# Shaping a nanobody against a HEPN AbiU2-like protein

The starting design is a nanobody whose three loops, CDR1 to CDR3, lie across a largely helical face of a HEPN AbiU2-like domain-containing protein from Bacteroidota. All structures and effects described here are computed predictions, untested by experiment.

Target: MNSFNNMNESMIFQIARFISIYDIYKNLICSNLGEKYTINKDFSKENMLILFLSSMYSLFDDQKNAQSIKKITFKNIENEKLRKEIIGNWSEIEESIKKIRHNIGFHTSKKVEGQKSATSEFNKIGQKPFELTIKLINLYFKYLKNKDNHI

Starting binder: DVQLVESGGGLVQPGGSLRLSCAYSGSTFGIGNVDWYRQAPGKERELVAGIKLRFLALADSTNYADSVKGRFTISRDSAKNTVYLQMNSLKPEDTAVYYCNAQQAGLLGYIEYWGQGTQVTVSS

Structure prediction before any mutation:
Amino acid sequence: MNSFNNMNESMIFQIARFISIYDIYKNLICSNLGEKYTINKDFSKENMLILFLSSMYSLFDDQKNAQSIKKITFKNIENEKLRKEIIGNWSEIEESIKKIRHNIGFHTSKKVEGQKSATSEFNKIGQKPFELTIKLINLYFKYLKNKDNHI
Amino acid sequence: DVQLVESGGGLVQPGGSLRLSCAYSGSTFGIGNVDWYRQAPGKERELVAGIKLRFLALADSTNYADSVKGRFTISRDSAKNTVYLQMNSLKPEDTAVYYCNAQQAGLLGYIEYWGQGTQVTVSS
């Protein structure tokens, strides 16, 4: 049996990194009127969206990520319940996230067609990626609250 | 859905102080910033001060219009879901309706919310 403390902390570190990427994306999307900036904000928004979706996908990619949320279980019952809910929610959006990532921002000859396709996929899944982010944040803080426990 | 409620406006003499409050409630996850705007009669609505709400251990960041810098302070109490605008050394030119504004992040953009406004009048 693997050491759950070491493996869980690696997965939790990945969730923390995802949360920080979401925080940057959130603050970039929410503009402060009157702020000056020296970088093209629309280009930055597209890059941060790709990074956000790629980091979300990476959390669940059990082919390339040995510490993915699909592979690492928790001894704590409430954390394990939340983990299973997160995996279930991911299964509902996984294909749409793949399509959105593929179609956003980097295909200059097909940018308009890709944007329409990505918008259609966002309409299908609505706020589910946002709701999943909330659950990932909840898991992160539940783990920190209980990390000194021997559960 | 997010609801914003301003309070703390009123009549004050030049050089006086007021503290405005903006309480936000409802589905508040993903609010990225809360800003104070003001609009004097016959003028366009203008940004007064803003606060970016950071997640994890990151410190909130603030910005101010040049006309209020050094006199006004924006802050928040996350336990109360409230943003404050402390207004000191008030001038007649600060007379306006003050509006709270919040922007809530989605995946493609944001949803914007406005409060009803609170009147601030600076006169002798």

Numbering is sequential along each chain, and edits always refer to the binder. In CDR1, F29 rests on target Y22, F130, I134 and I137. In CDR2, R54 forms a salt bridge with target D23, while F55 and L56 gather around target I19. In CDR3, L107 and L108 meet target F122, and Y110 covers target I29 and C30.

## 1. K52L/L107G

Binder K52 hydrogen-bonds to target N27, touches N32 and forms a salt bridge with E35. Binder L107 lies against target F52, F122 and P129, its backbone bonded to Y25.

The pair is expected to enhance affinity and becomes the running best. L52 now touches target S31, G107 keeps the backbone bond, and binder Q104 and A105 reach target Q127. Glycine may let CDR3 settle closer, though neither edit is tested alone.

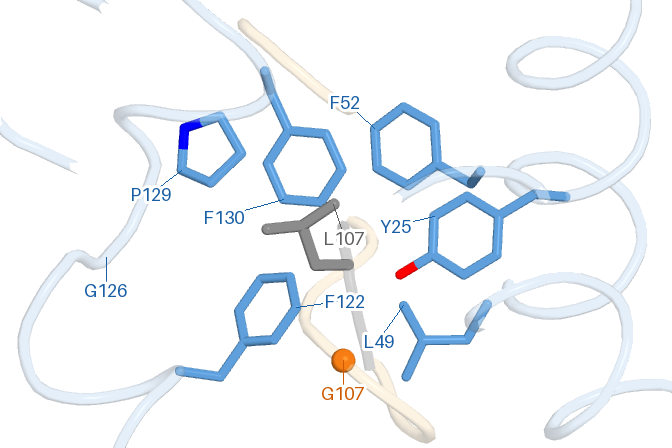
L107G near target Y25, F52 and F122, with the old side chain gray, the new residue orange and the target blue. Only one of the repeated predictions is pictured each time, with dashes for its possible hydrogen bonds; some don't hold up in repeat predictions, and the text doesn't count them.

## 2. G30F/G50N/Y110T

Binder G30 grazes the target around Y22 and F130, G50 brushes target L33, and Y110 rests on target I29.

These edits are expected to reduce affinity and are dropped. T110 touches target I29 and C30, while N50 finds no lasting partner. F30 takes over target F130 and E131 from binder F29, suggesting that the neighboring rings compete.

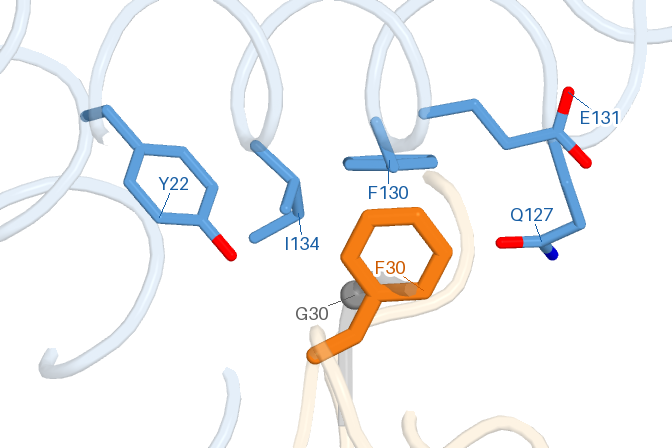
G30F beside target F130, E131 and I134.

## 3. G107R/L108F

Binder G107 bonds to target Y25, and L108 now lies against target K45, E46 and L49.

This variant is expected to reduce affinity greatly. No reliable binding arrangement emerges, so contacts cannot explain the loss.

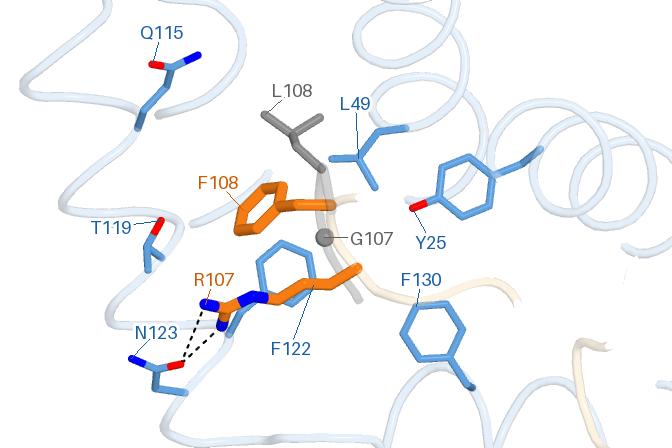
G107R/L108F among target Y25, L49 and F122.

## 4. I31L/G107S

Binder I31 only skims target K26, while G107 holds its backbone bond to target Y25.

Although chemically modest, the edits are expected to reduce affinity sharply, and the binder's placement becomes uncertain. CDR3 may favor a backbone shape that glycine adopts most easily, but I31L could contribute.

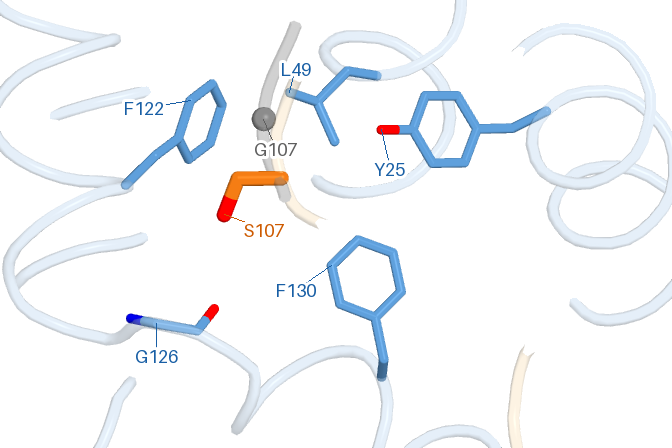
G107S near target Y25, F122 and G126.

## 5. G32E/G106S

Both glycines make only glancing contact, G32 with target K26, N27 and C30, and G106 with target Y25, F122 and F130.

Replacing them is expected to reduce affinity greatly, leaving no dependable model of the complex. Glutamate may lack room against the target helix.

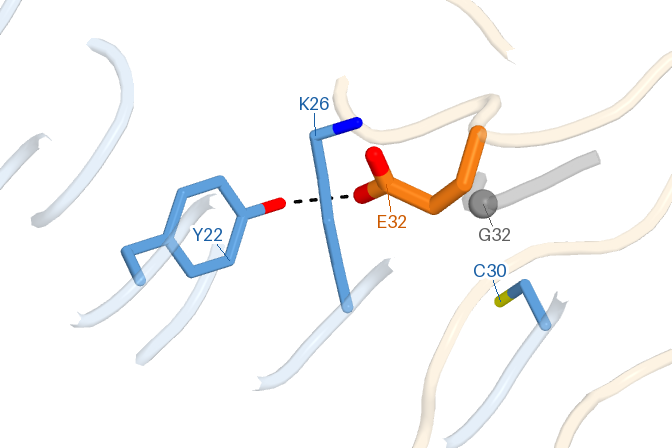
G32E beside target Y22, K26 and C30.

## 6. G30Y/Y110V

Binder G30 sits lightly near target Y22 and F130, and Y110 contacts target I29.

The combination is expected to reduce affinity. Y30 reaches target I134 and V110 covers target I29 and C30, but binder F29 loses target F130 and binder L56 loses target F141. Again, a ring at position 30 seems to disturb existing packing.

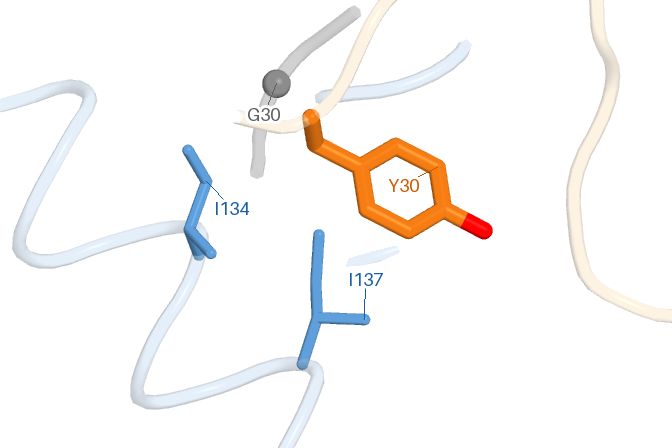
G30Y near target I134 and I137, with the old binder overlaid on the new pose.

## 7. N33H/L56V

Binder N33 touches target C30, and L56 nestles among target I19, Y140 and F141.

This pair is expected to reduce affinity. H33 scarcely meets target C30, and V56 retains only target I19. Valine is probably too short to reach the aromatic rings.

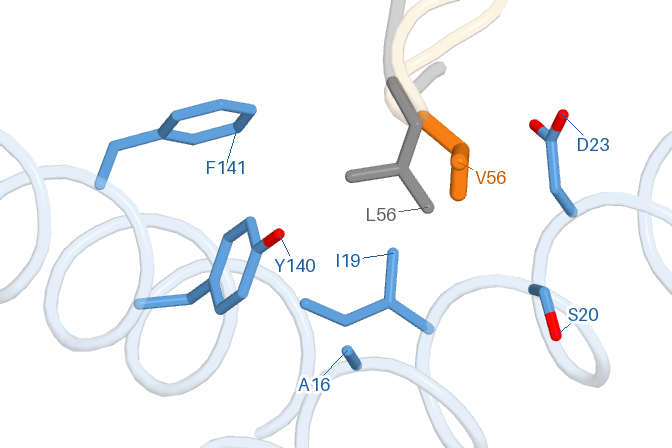
L56V among target I19, Y140 and F141.

## 8. L53I/L56E

Binder L53 makes a backbone hydrogen bond to target K26, while L56 occupies the target's I19, Y140 and F141 patch.

Together the edits are expected to reduce affinity. I53 preserves the bond, but E56 keeps only target F141. A charge likely suits this hydrophobic patch poorly.

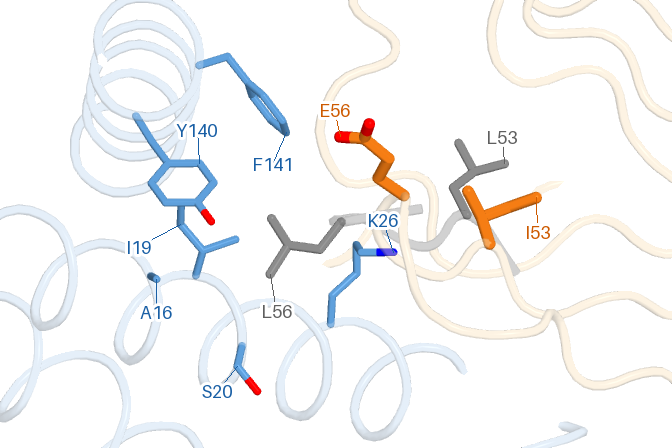
L53I/L56E with target I19, K26, Y140 and F141.

## 9. G30Y/G50V/L108N

Binder G30 and G50 lie loosely near target F130 and L33, respectively; L108 presses against target K45, E46 and L49.

The variant is expected to reduce affinity greatly and cannot be placed reliably. Losing leucine's nonpolar packing is one possible cause.

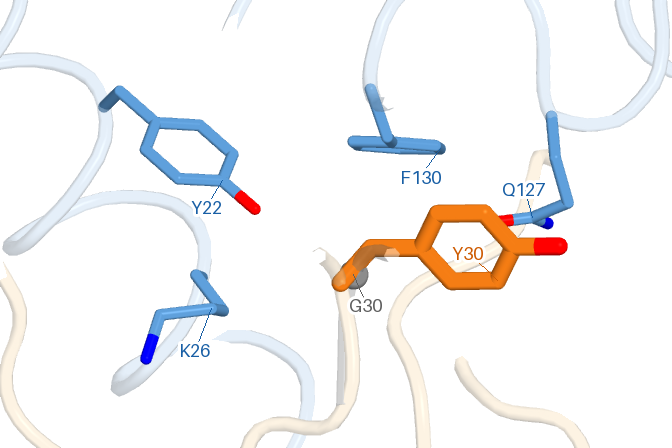
G30Y near target Y22, K26 and F130, with the variant overlaid on the earlier design's pose.

## 10. L58Y/L108Y/Y110Q

Binder L58 grazes target D23, L108 contacts target K45, E46 and L49, and Y110 leans on target I29.

These changes are expected to reduce affinity. Y108 shifts to target L49 and I104, Q110 makes only faint contact, and Y58 has no stable partner. Binder R54 also loses its salt bridge, so several losses may add up.

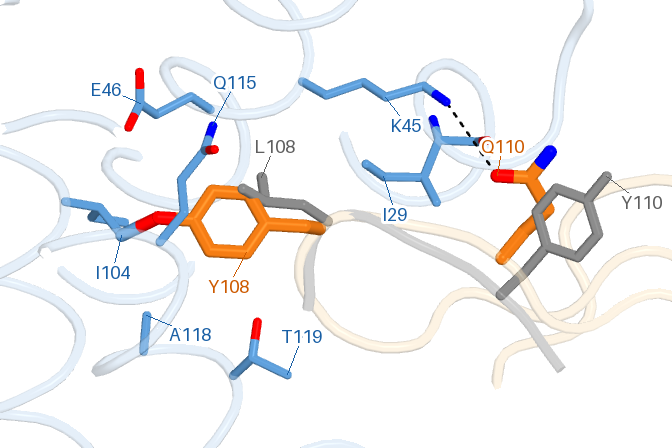
L108Y/Y110Q with target I29, K45, E46 and I104.

## 11. I31L/R54W/L56K

Binder I31 skims target K26, R54 pairs with target D23, and L56 touches target I19, Y140 and F141.

The set is expected to reduce affinity. L31 gains a backbone bond to target K26, and W54 spreads over target D23, I24 and N27. However, the salt bridge disappears and K56 merely brushes target F141, again suggesting that this patch disfavors charge.

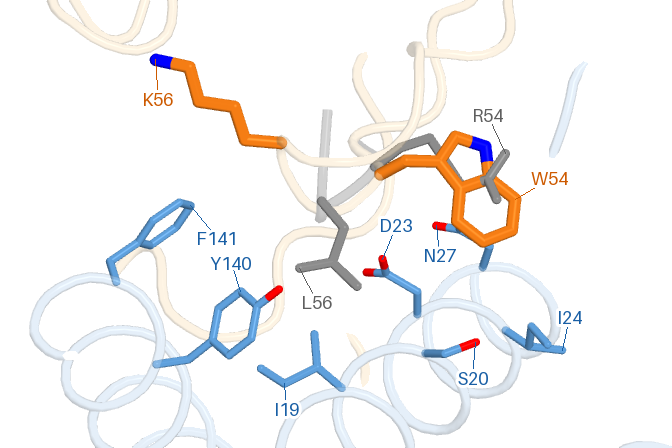
R54W/L56K near target D23, N27 and F141.

## 12. G30S/L52D/G107R

Binder G30 lies close to target Y22 and F130, L52 touches target S31, and G107 bonds to target Y25.

This combination is expected to reduce affinity severely, and no trustworthy complex results. Every replacement of G107 has ended this way, though always alongside other edits.

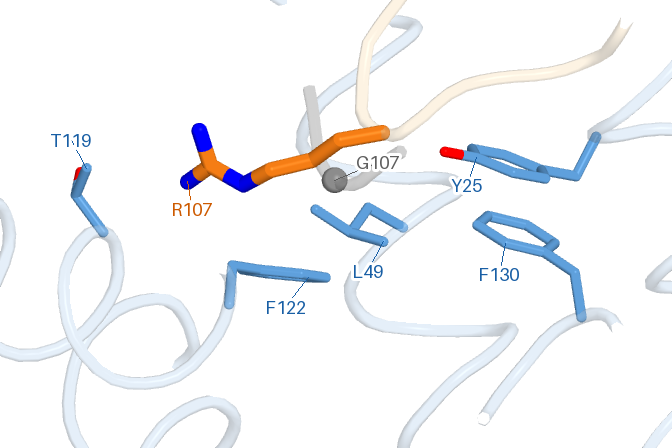
G107R among target Y25, L49 and F122.

## 13. F29V/N33D/D35I

Binder F29 covers target F130, E131 and I134, N33 meets target C30, and D35 grazes target N32.

The edits are expected to reduce affinity. D33 forms a salt bridge with target K26 and I35 remains peripheral, while V29 holds only target I134. The new charge pair apparently cannot repay the lost packing.

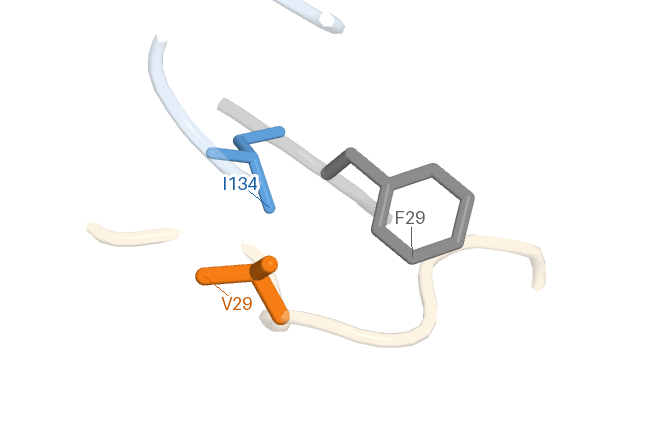
F29V beside target I134, with the old binder overlaid on the new pose.

## 14. G30F/L108V

Binder G30 hardly engages the target around Y22 and F130, whereas L108 rests on target K45, E46 and L49.

The pair is expected to reduce affinity greatly, with no credible placement. G30F allowed a defined complex in variant 2, so suspicion falls on shortening L108, or on the combination.

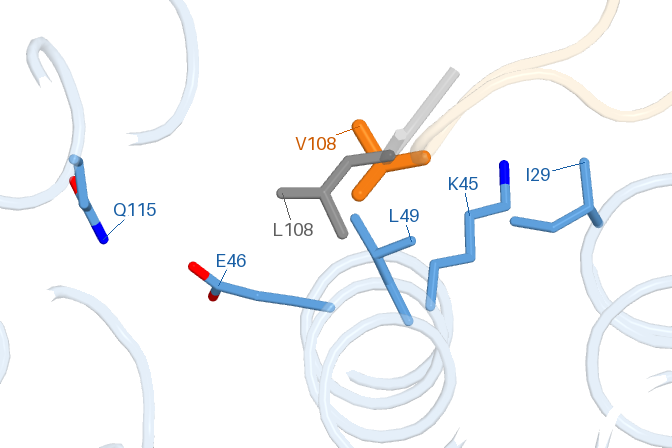
L108V near target K45, E46 and L49.

## 15. Q103K/Q104V/G106R

In the running best, still variant 1, Q103 touches target C30 and hydrogen-bonds to N32. Binder Q104 contacts target Q127, and G106 skims target Y25, F122 and F130.

This variant is expected to enhance affinity and becomes the running best. R106 hydrogen-bonds to target Q127 and lies along F130. K103 stays on target C30, which V104 only grazes, and binder F29 shifts toward target I137 and F141. Arginine's long stem and polar tip plausibly suit this mixed surface, but its contribution is not isolated.

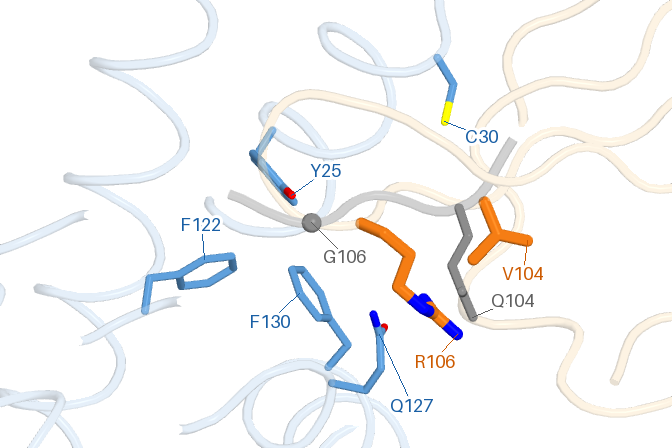
Q104V/G106R with target C30, Q127 and F130.

## 16. F29Y/F55I

Binder F29 now sits on target I134, I137 and F141. Binder F55 lies among target I19, Y22, D23, K26, I137 and F141.

These edits are expected to enhance affinity and are kept. Both residues retain their partners and add backbone hydrogen bonds, Y29 to target Y22 and I55 to target D23. Binder L56 gains packing against target A16, I19 and Y140. The smaller isoleucine may let CDR2 seat more closely, though either edit could be responsible.

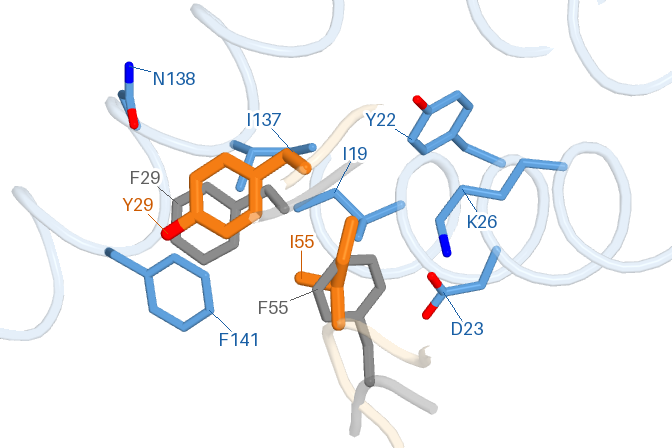
F29Y/F55I among target Y22, D23, I137 and F141.

## What the target wants

Variant 16 is the best overall. It carries F29Y/K52L/F55I/Q103K/Q104V/G106R/L107G, a set expected to enhance affinity greatly over the start, and its interface is modelled with confidence.

Final binder: DVQLVESGGGLVQPGGSLRLSCAYSGSTYGIGNVDWYRQAPGKERELVAGILLRILALADSTNYADSVKGRFTISRDSAKNTVYLQMNSLKPEDTAVYYCNAKVARGLGYIEYWGQGTQVTVSS

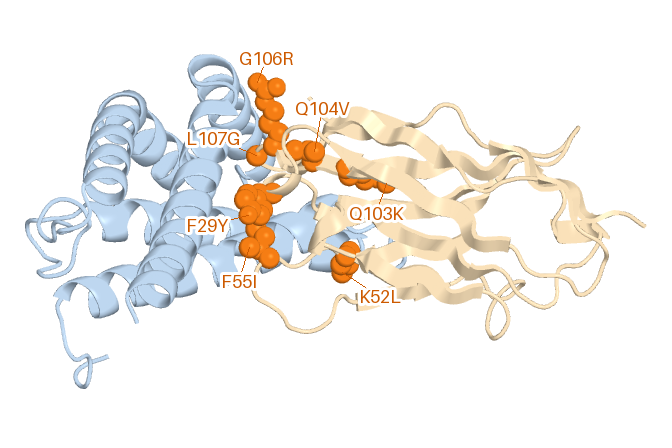
The final complex, with the target pale blue, the binder pale orange and side chains that differ from the start as orange spheres.

The predictions favor hydrophobic coverage of target I19, I134, I137, Y140 and F141, supplied by an aromatic ring at binder position 29, isoleucine at 55 and leucine at 56. In CDR3, they favor R106 against target F130, glycine at 107 beside target Y25, L108 against target K45, E46 and L49, and Y110 over target I29 and C30. Backbone hydrogen bonds from CDR1 and CDR2 to target Y22, D23, K26 and N27 complete the fit.

The predictions disfavor side chains at binder positions 30 and 107, and perhaps 32, along with a shorter or charged residue at 56, a small one at 29, and replacement of L108. Because edits always come in groups, each preference is an inference. Across them, a new contact seems to help only when the loops as a whole remain well seated.